Substitutions in a minibinder against a bacterial cysteine-rich protein

The target is a bacterial cysteine-rich small domain-containing protein: MSENYKFVQNTKCEYFPCHKVKNKDKFNCLFCFCPLYMLKDKCGGNFKYKNGIKDCSDCTIPHSENGYDYIMSKMDEVIKKGSERD

The starting design is a 73-residue, four-helix minibinder: GPASARQILNFFRNMREELSPDYIRRMRRNGIHRQAHHNRDALRMIDAAIELAKSDPNATLLQVVDAMRRRLQ

Structure prediction before any mutation:
Amino acid sequence: MSENYKFVQNTKCEYFPCHKVKNKDKFNCLFCFCPLYMLKDKCGGNFKYKNGIKDCSDCTIPHSENGYDYIMSKMDEVIKKGSERD
Amino acid sequence: GPASARQILNFFRNMREELSPDYIRRMRRNGIHRQAHHNRDALRMIDAAIELAKSDPNATLLQVVDAMRRRLQ
């Protein structure tokens, strides 16, 4: 089975690659806007808040070689928590 | 246990609401330009997730993420 489902590059993006990387060929854009964003300050990533806006501009987790597996390992929990509205 | 299609649907609907036009304008006003720029692709991918999870009650997370991937291409 190929691993094409884990990976995509958005070469149409004017910022591609939007972070400094050793190997552009392994730069993954699949989770460019990361679903773990919805965990706010509990996402485990590199973020800061600017006037109430969560700024993830310096986070490289979604783009890393292991980023797909990392994010997918948290997704069922993230989705269950984020699917509920009080 | 794995998230159901309904849970996936509700999550991405909530995420879509979080990324409102006002929120994106606030990103830009605060200098978060690259993230605000990527938001348009994010909304297209989120819409693909919603479409699949709404139309297929047996949709799995893997299938939904693959639909998102294809929408980016």

The site on the target centres on Phe33, Pro35, Tyr37 and Met38. Around them lie a helix bearing Met72, Met75 and Ile79, the stretch from Lys50 to Ser57, and the N-terminal region around Tyr5 and Val8. All structures and binding outcomes here are computational estimates, and none has been measured.

Each trial modifies the template, the best design so far, and is compared with it. Substituted residues belong to the binder, and the residues they contact belong to the target.

Q: What happens when methionine 15 changes to phenylalanine and asparagine 39 to glycine?

A: The pair is predicted to boost binding and becomes the template. Phe15, in the first helix, meets Phe33, Pro35 and Met38 just as methionine did, and a rigid ring may fill that nonpolar patch better. Position 39 only grazes Phe33 before and after. Neither substitution can be credited alone.

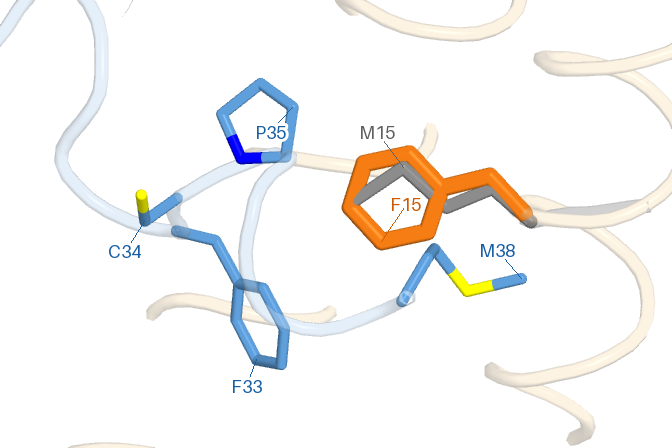
Methionine 15 to phenylalanine beside Phe33, Pro35 and Met38, with the old side chain gray, the new one orange and target residues blue. Throughout, dashed lines are the polar contacts of just the one model drawn; the text goes by what most predictions agree on, which may be fewer bonds.

Q: What does alanine 59 to valine do?

A: It is predicted to be harmless but no help, so the template stays. Neither side chain at this loop position makes steady contact with the target.

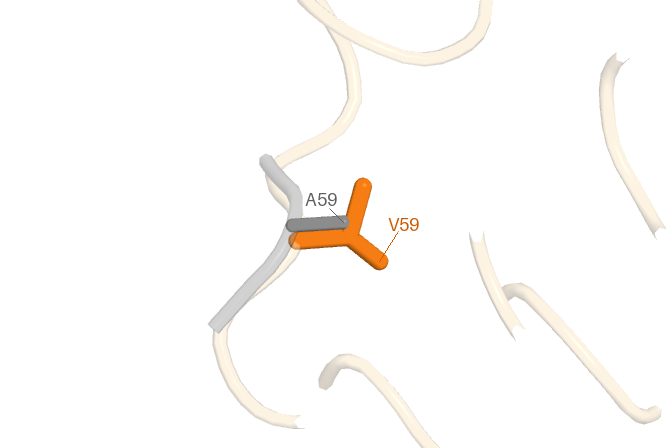
Alanine 59 to valine, with no target residue close enough to draw.

Q: How does arginine 69 to tyrosine fare?

A: It outperforms the template in silico and is carried forward. From the fourth helix, arginine lay against Tyr5, Val8 and Leu30. Tyrosine gives up Leu30 and adds Asn4, and its ring may offer a useful broad face to the target's N-terminal region.

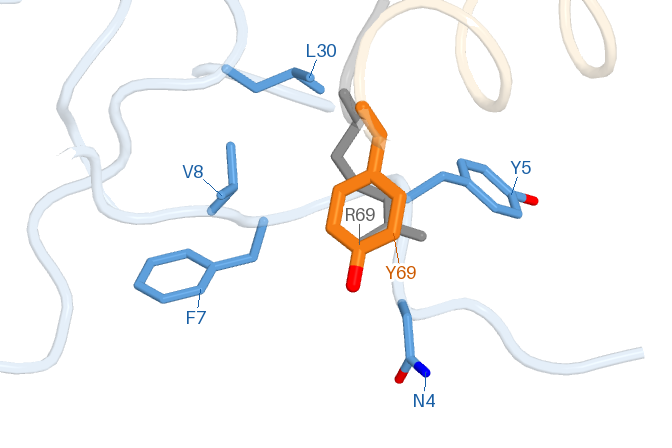
Arginine 69 to tyrosine near Asn4, Tyr5, Val8 and Leu30.

Q: What follows from glutamine 35 to phenylalanine with aspartate 66 to alanine?

A: Predicted binding diminishes, and both are dropped. Gln35, in the third helix, hydrogen-bonds to the backbone of Lys54 and Cys56. Phenylalanine touches more residues but cannot form those bonds, a plausible cost. Position 66 keeps its contact with Tyr5.

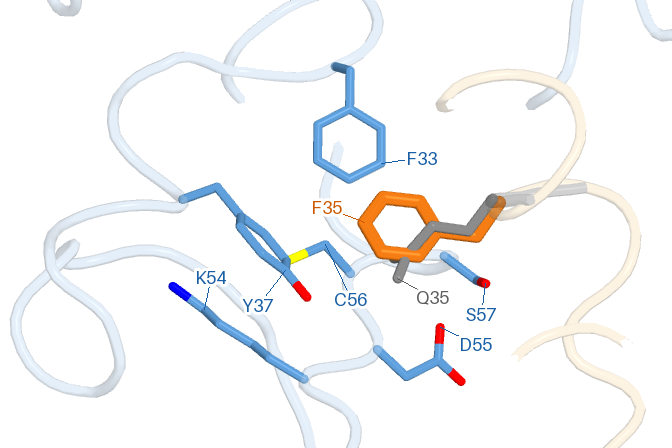
Glutamine 35 to phenylalanine near Phe33, Tyr37, Lys54 and Cys56.

Q: How about methionine 45 to isoleucine with valine 65 to phenylalanine?

A: This design underperforms by a wide margin in silico and is discarded. Ile45 loses methionine's contact with Leu30. Phe65 keeps Phe31 and Met72 and adds Met75, but its bulk may displace the binder, since the distant salt bridge from binder Glu17 to target Arg85 also disappears.

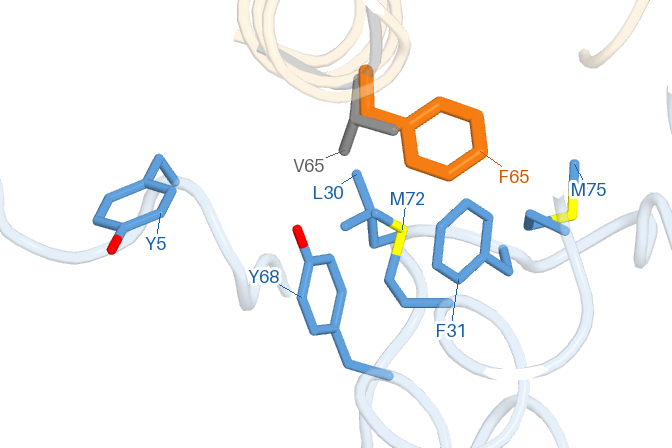
Valine 65 to phenylalanine near Phe31, Met72 and Met75.

Q: What comes of glutamine 35 to glutamate with leucine 61 to methionine?

A: The combination is predicted to be harmful, leaving the template unchanged. Glutamate resembles glutamine in shape but lacks its hydrogen-bond donor, and the backbone bonds to Lys54 and Cys56 vanish, along with the Phe33 contact. Met61 trades Met72 for Ile79. Losing those bonds is a likely cause, though it is not isolated.

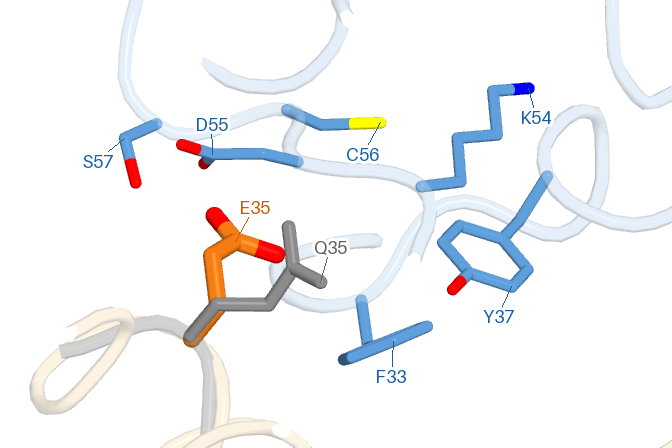
Glutamine 35 to glutamate near Lys54, Cys56 and Ser57.

Q: What is the effect of methionine 45 to arginine?

A: Predicted binding is about the same, and the substitution is not kept. This third-helix position exchanges a nonpolar contact with Leu30 for a hydrogen bond to the Cys32 backbone, apparently an even trade.

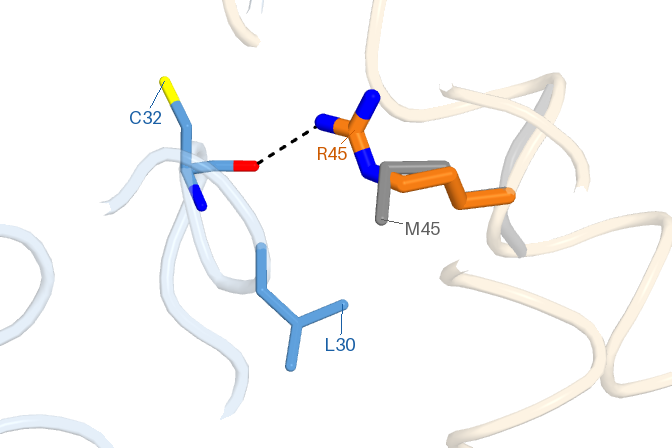
Methionine 45 to arginine beside Leu30 and Cys32.

Q: How do leucine 61 to alanine and valine 65 to glutamate perform?

A: They underperform in silico and are set aside. The smaller Ala61 retains Met75 but loses Met72. Glu65 gains a hydrogen bond to Tyr68, yet places a charge against Phe31 and Met72. Either may be a poor match for this greasy surface.

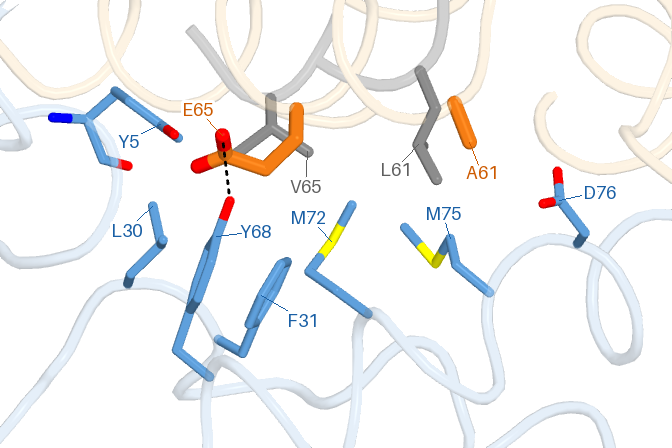
Valine 65 to glutamate and leucine 61 to alanine near Phe31, Tyr68, Met72 and Met75.

Q: What if methionine 45 to arginine is combined with tyrosine 69 to arginine?

A: Together they are predicted to be helpful, giving a new template. Arg45 again bonds to the Cys32 backbone. Arg69 keeps tyrosine's partners and adds Phe7 and Leu30, while binder Asp41 bonds to target Asn10. Arg45 alone changed little, and tyrosine was preferred alongside Met45, so the positions seem coupled. Perhaps Arg69 covers Leu30 once methionine leaves it.

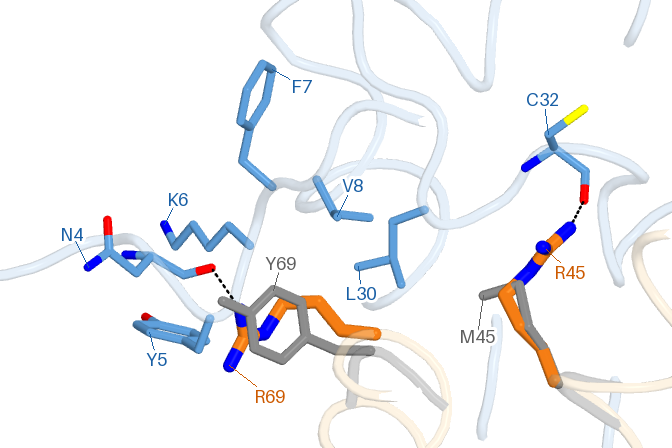
Tyrosine 69 to arginine and methionine 45 to arginine near Tyr5, Phe7, Val8, Leu30 and Cys32.

Q: What results from glutamate 18 to tyrosine with arginine 34 to valine?

A: Predicted binding falls sharply, so the template stands. Tyr18, in the first helix, lies against Tyr37 and Met38 but forfeits the salt bridge to Lys40. Arg34, in the third, rested on Tyr15 and Cys18 and bonded to the backbone of Cys18 and Ser57, whereas the short valine makes no steady contact. Both losses may contribute.

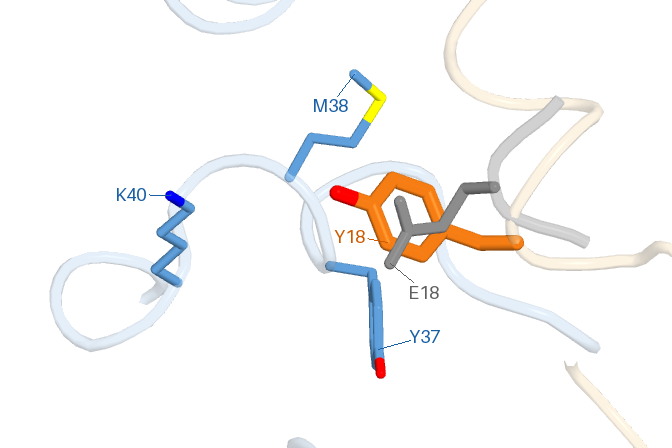
Glutamate 18 to tyrosine beside Tyr37, Met38 and Lys40.

Q: Where do histidine 33 to threonine and histidine 38 to tyrosine lead?

A: They are predicted to diminish binding and are not adopted. Thr33 loses only a faint contact with Tyr15. Tyr38 keeps Cys18 and Cys32 and adds Tyr15, but the larger ring may crowd its third-helix neighbours: binder Arg34 no longer rests on target Cys18, and binder Asp41 loses its bond to target Asn10.

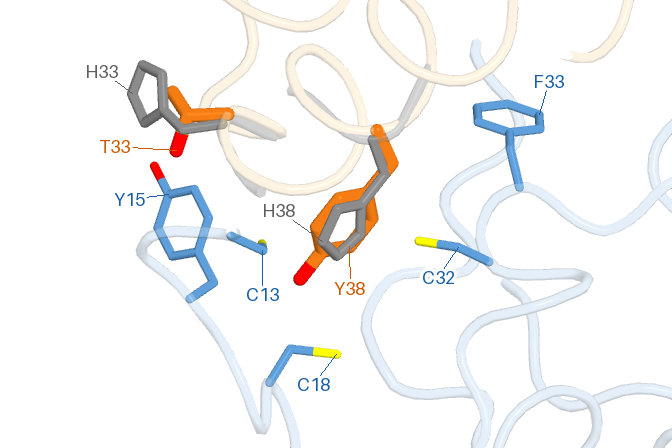
Histidine 38 to tyrosine and histidine 33 to threonine near Tyr15, Cys18 and Cys32.

Q: How does phenylalanine 11 to methionine fare with aspartate 66 to glutamate?

A: The design outperforms in silico and takes over as the template. Met11, in the first helix, keeps Val78, Ile79 and Gly82 but lets go of Pro35 and Met38. Position 66 only brushes Tyr5 either way, and the binder's N-terminus loses its bonds to Asp76 and Lys80. These contacts do not explain the gain.

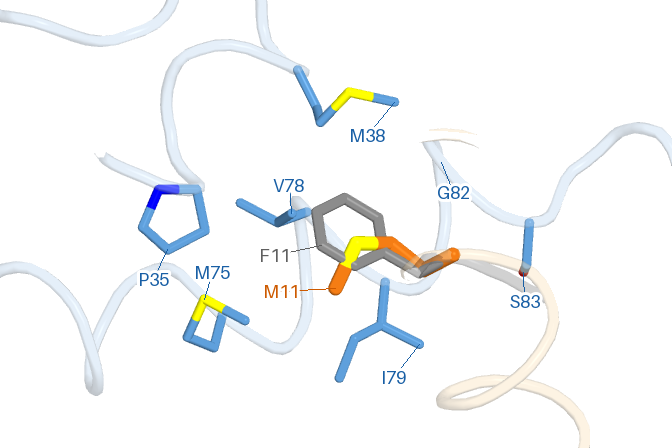
Phenylalanine 11 to methionine near Pro35, Met38, Val78, Ile79 and Gly82.

Q: What do asparagine 14 to glutamine and methionine 27 to leucine do?

A: Their predicted effect is harmful, and neither is retained. Gln14 preserves the bond to the Gly82 backbone and adds contact with Arg85. Leu27 touches Ile53 instead of Phe33, and binder Tyr23 and Arg26 lose their bonds to the target backbone, suggesting that the second helix sits less well.

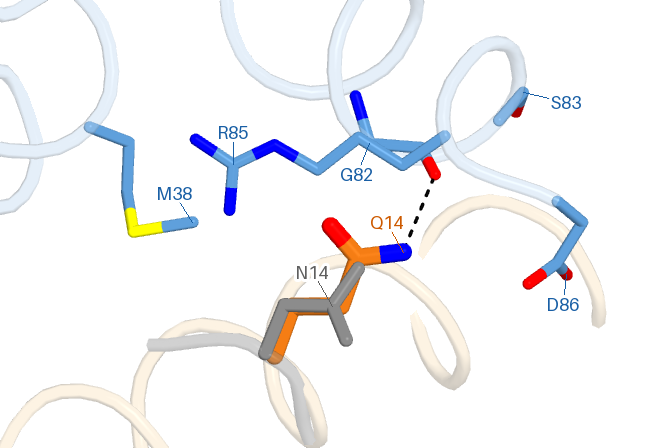
Asparagine 14 to glutamine near Gly82 and Arg85.

Q: What about tyrosine 23 to phenylalanine with glutamate 66 to glutamine?

A: The prediction hardly moves, and the template remains. Phe23 still lies against Tyr37 and Ile53 but, lacking a hydroxyl, loses the bonds to Tyr37 and the Lys54 backbone. Gln66 gains a bond to the Tyr5 backbone. The effects may cancel, or both may be small.

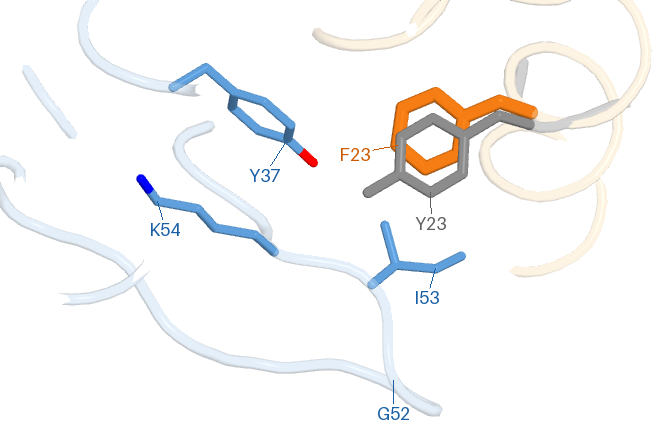
Tyrosine 23 to phenylalanine beside Tyr37, Ile53 and Lys54.

Q: What happens with isoleucine 8 to tyrosine and leucine 19 to isoleucine?

A: The pair underperforms in silico and is dropped. Tyr8 makes fuller contact with Ile79, and Ile19 meets Phe33 from its loop as leucine did. The contacts offer no clear reason for the decline.

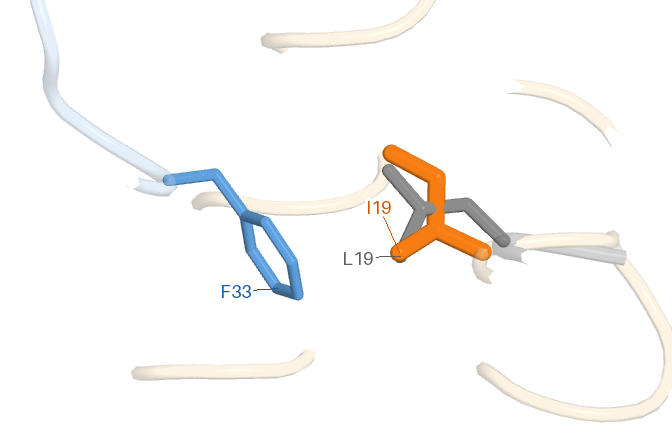
Leucine 19 to isoleucine beside Phe33.

Q: What comes of methionine 11 to phenylalanine with glycine 39 to serine?

A: This is predicted to diminish binding, so Met11 and Gly39 stay. Phe11 regains Pro35 and Met38, and Ser39 presses on Phe33, while binder Leu61 loses target Ile79. Both comparisons at position 11 favor the design with methionine, perhaps for its flexibility, but each includes another substitution.

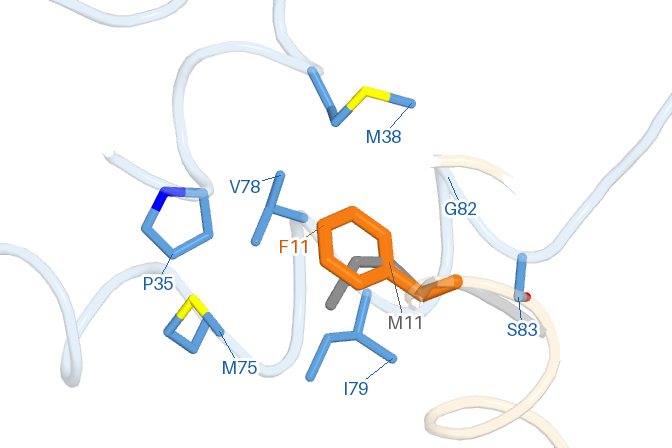
Methionine 11 to phenylalanine near Pro35, Met38, Val78 and Ile79.

Q: How do leucine 61 to tyrosine and arginine 69 to asparagine perform?

A: They are predicted to be very harmful and are discarded. The shorter Asn69 keeps Val8 and Leu30 but loses Tyr5 and arginine's bonds to the backbone of Asn4 and Phe7. Tyr61 adds Phe31, while binder Val65 loses target Met72. Lost reach and added bulk could both be responsible.

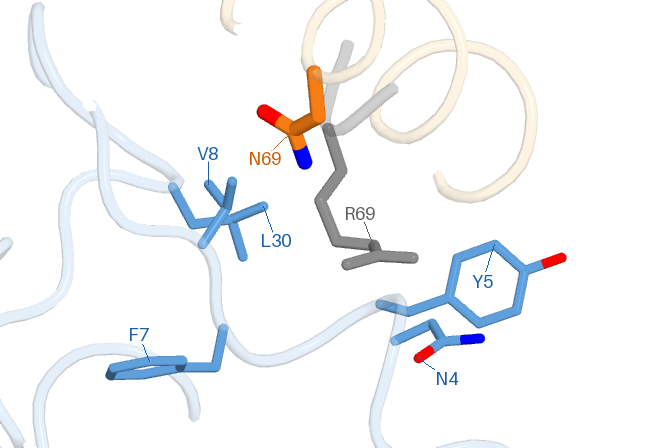
Arginine 69 to asparagine near Asn4, Tyr5, Phe7, Val8 and Leu30.

The best design overall carries Met11, Phe15, Gly39, Arg45 and Glu66, with the original Arg69 restored. It far outperforms the start in silico, and its interface is predicted with confidence: GPASARQILNMFRNFREELSPDYIRRMRRNGIHRQAHHGRDALRRIDAAIELAKSDPNATLLQVVEAMRRRLQ

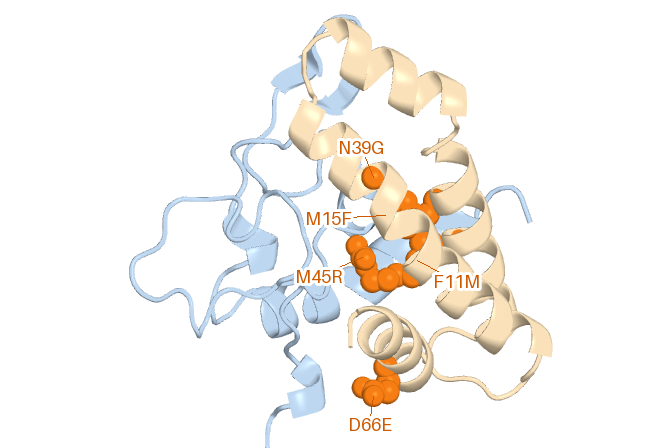
The final complex, with the target pale blue, the binder pale orange and side chains that differ from the start as orange spheres.

Most substitutions came in pairs, so preferences at single positions are inferences. The predictions favor a nonpolar core, with binder Phe15, Leu19 and Met27 around target Phe33, and a small residue at binder position 39. Along the target's Met72 to Gly82 stretch, they favor moderately sized nonpolar side chains: the binder's Met11, Leu61 and Val65.

Around that core, they favor polar side chains with the right reach. Binder Gln35, Arg34 and Arg69 bond to the target backbone, with Arg69 preferred alongside Arg45. Binder Glu18 pairs with target Lys40, and binder His38 fits against target Cys18 and Cys32. The predictions argue against larger rings at binder positions 38, 61 and 65, a charge at 65, short side chains at 34 and 69, and giving up the amide at 35, even when the replacement touches more of the target.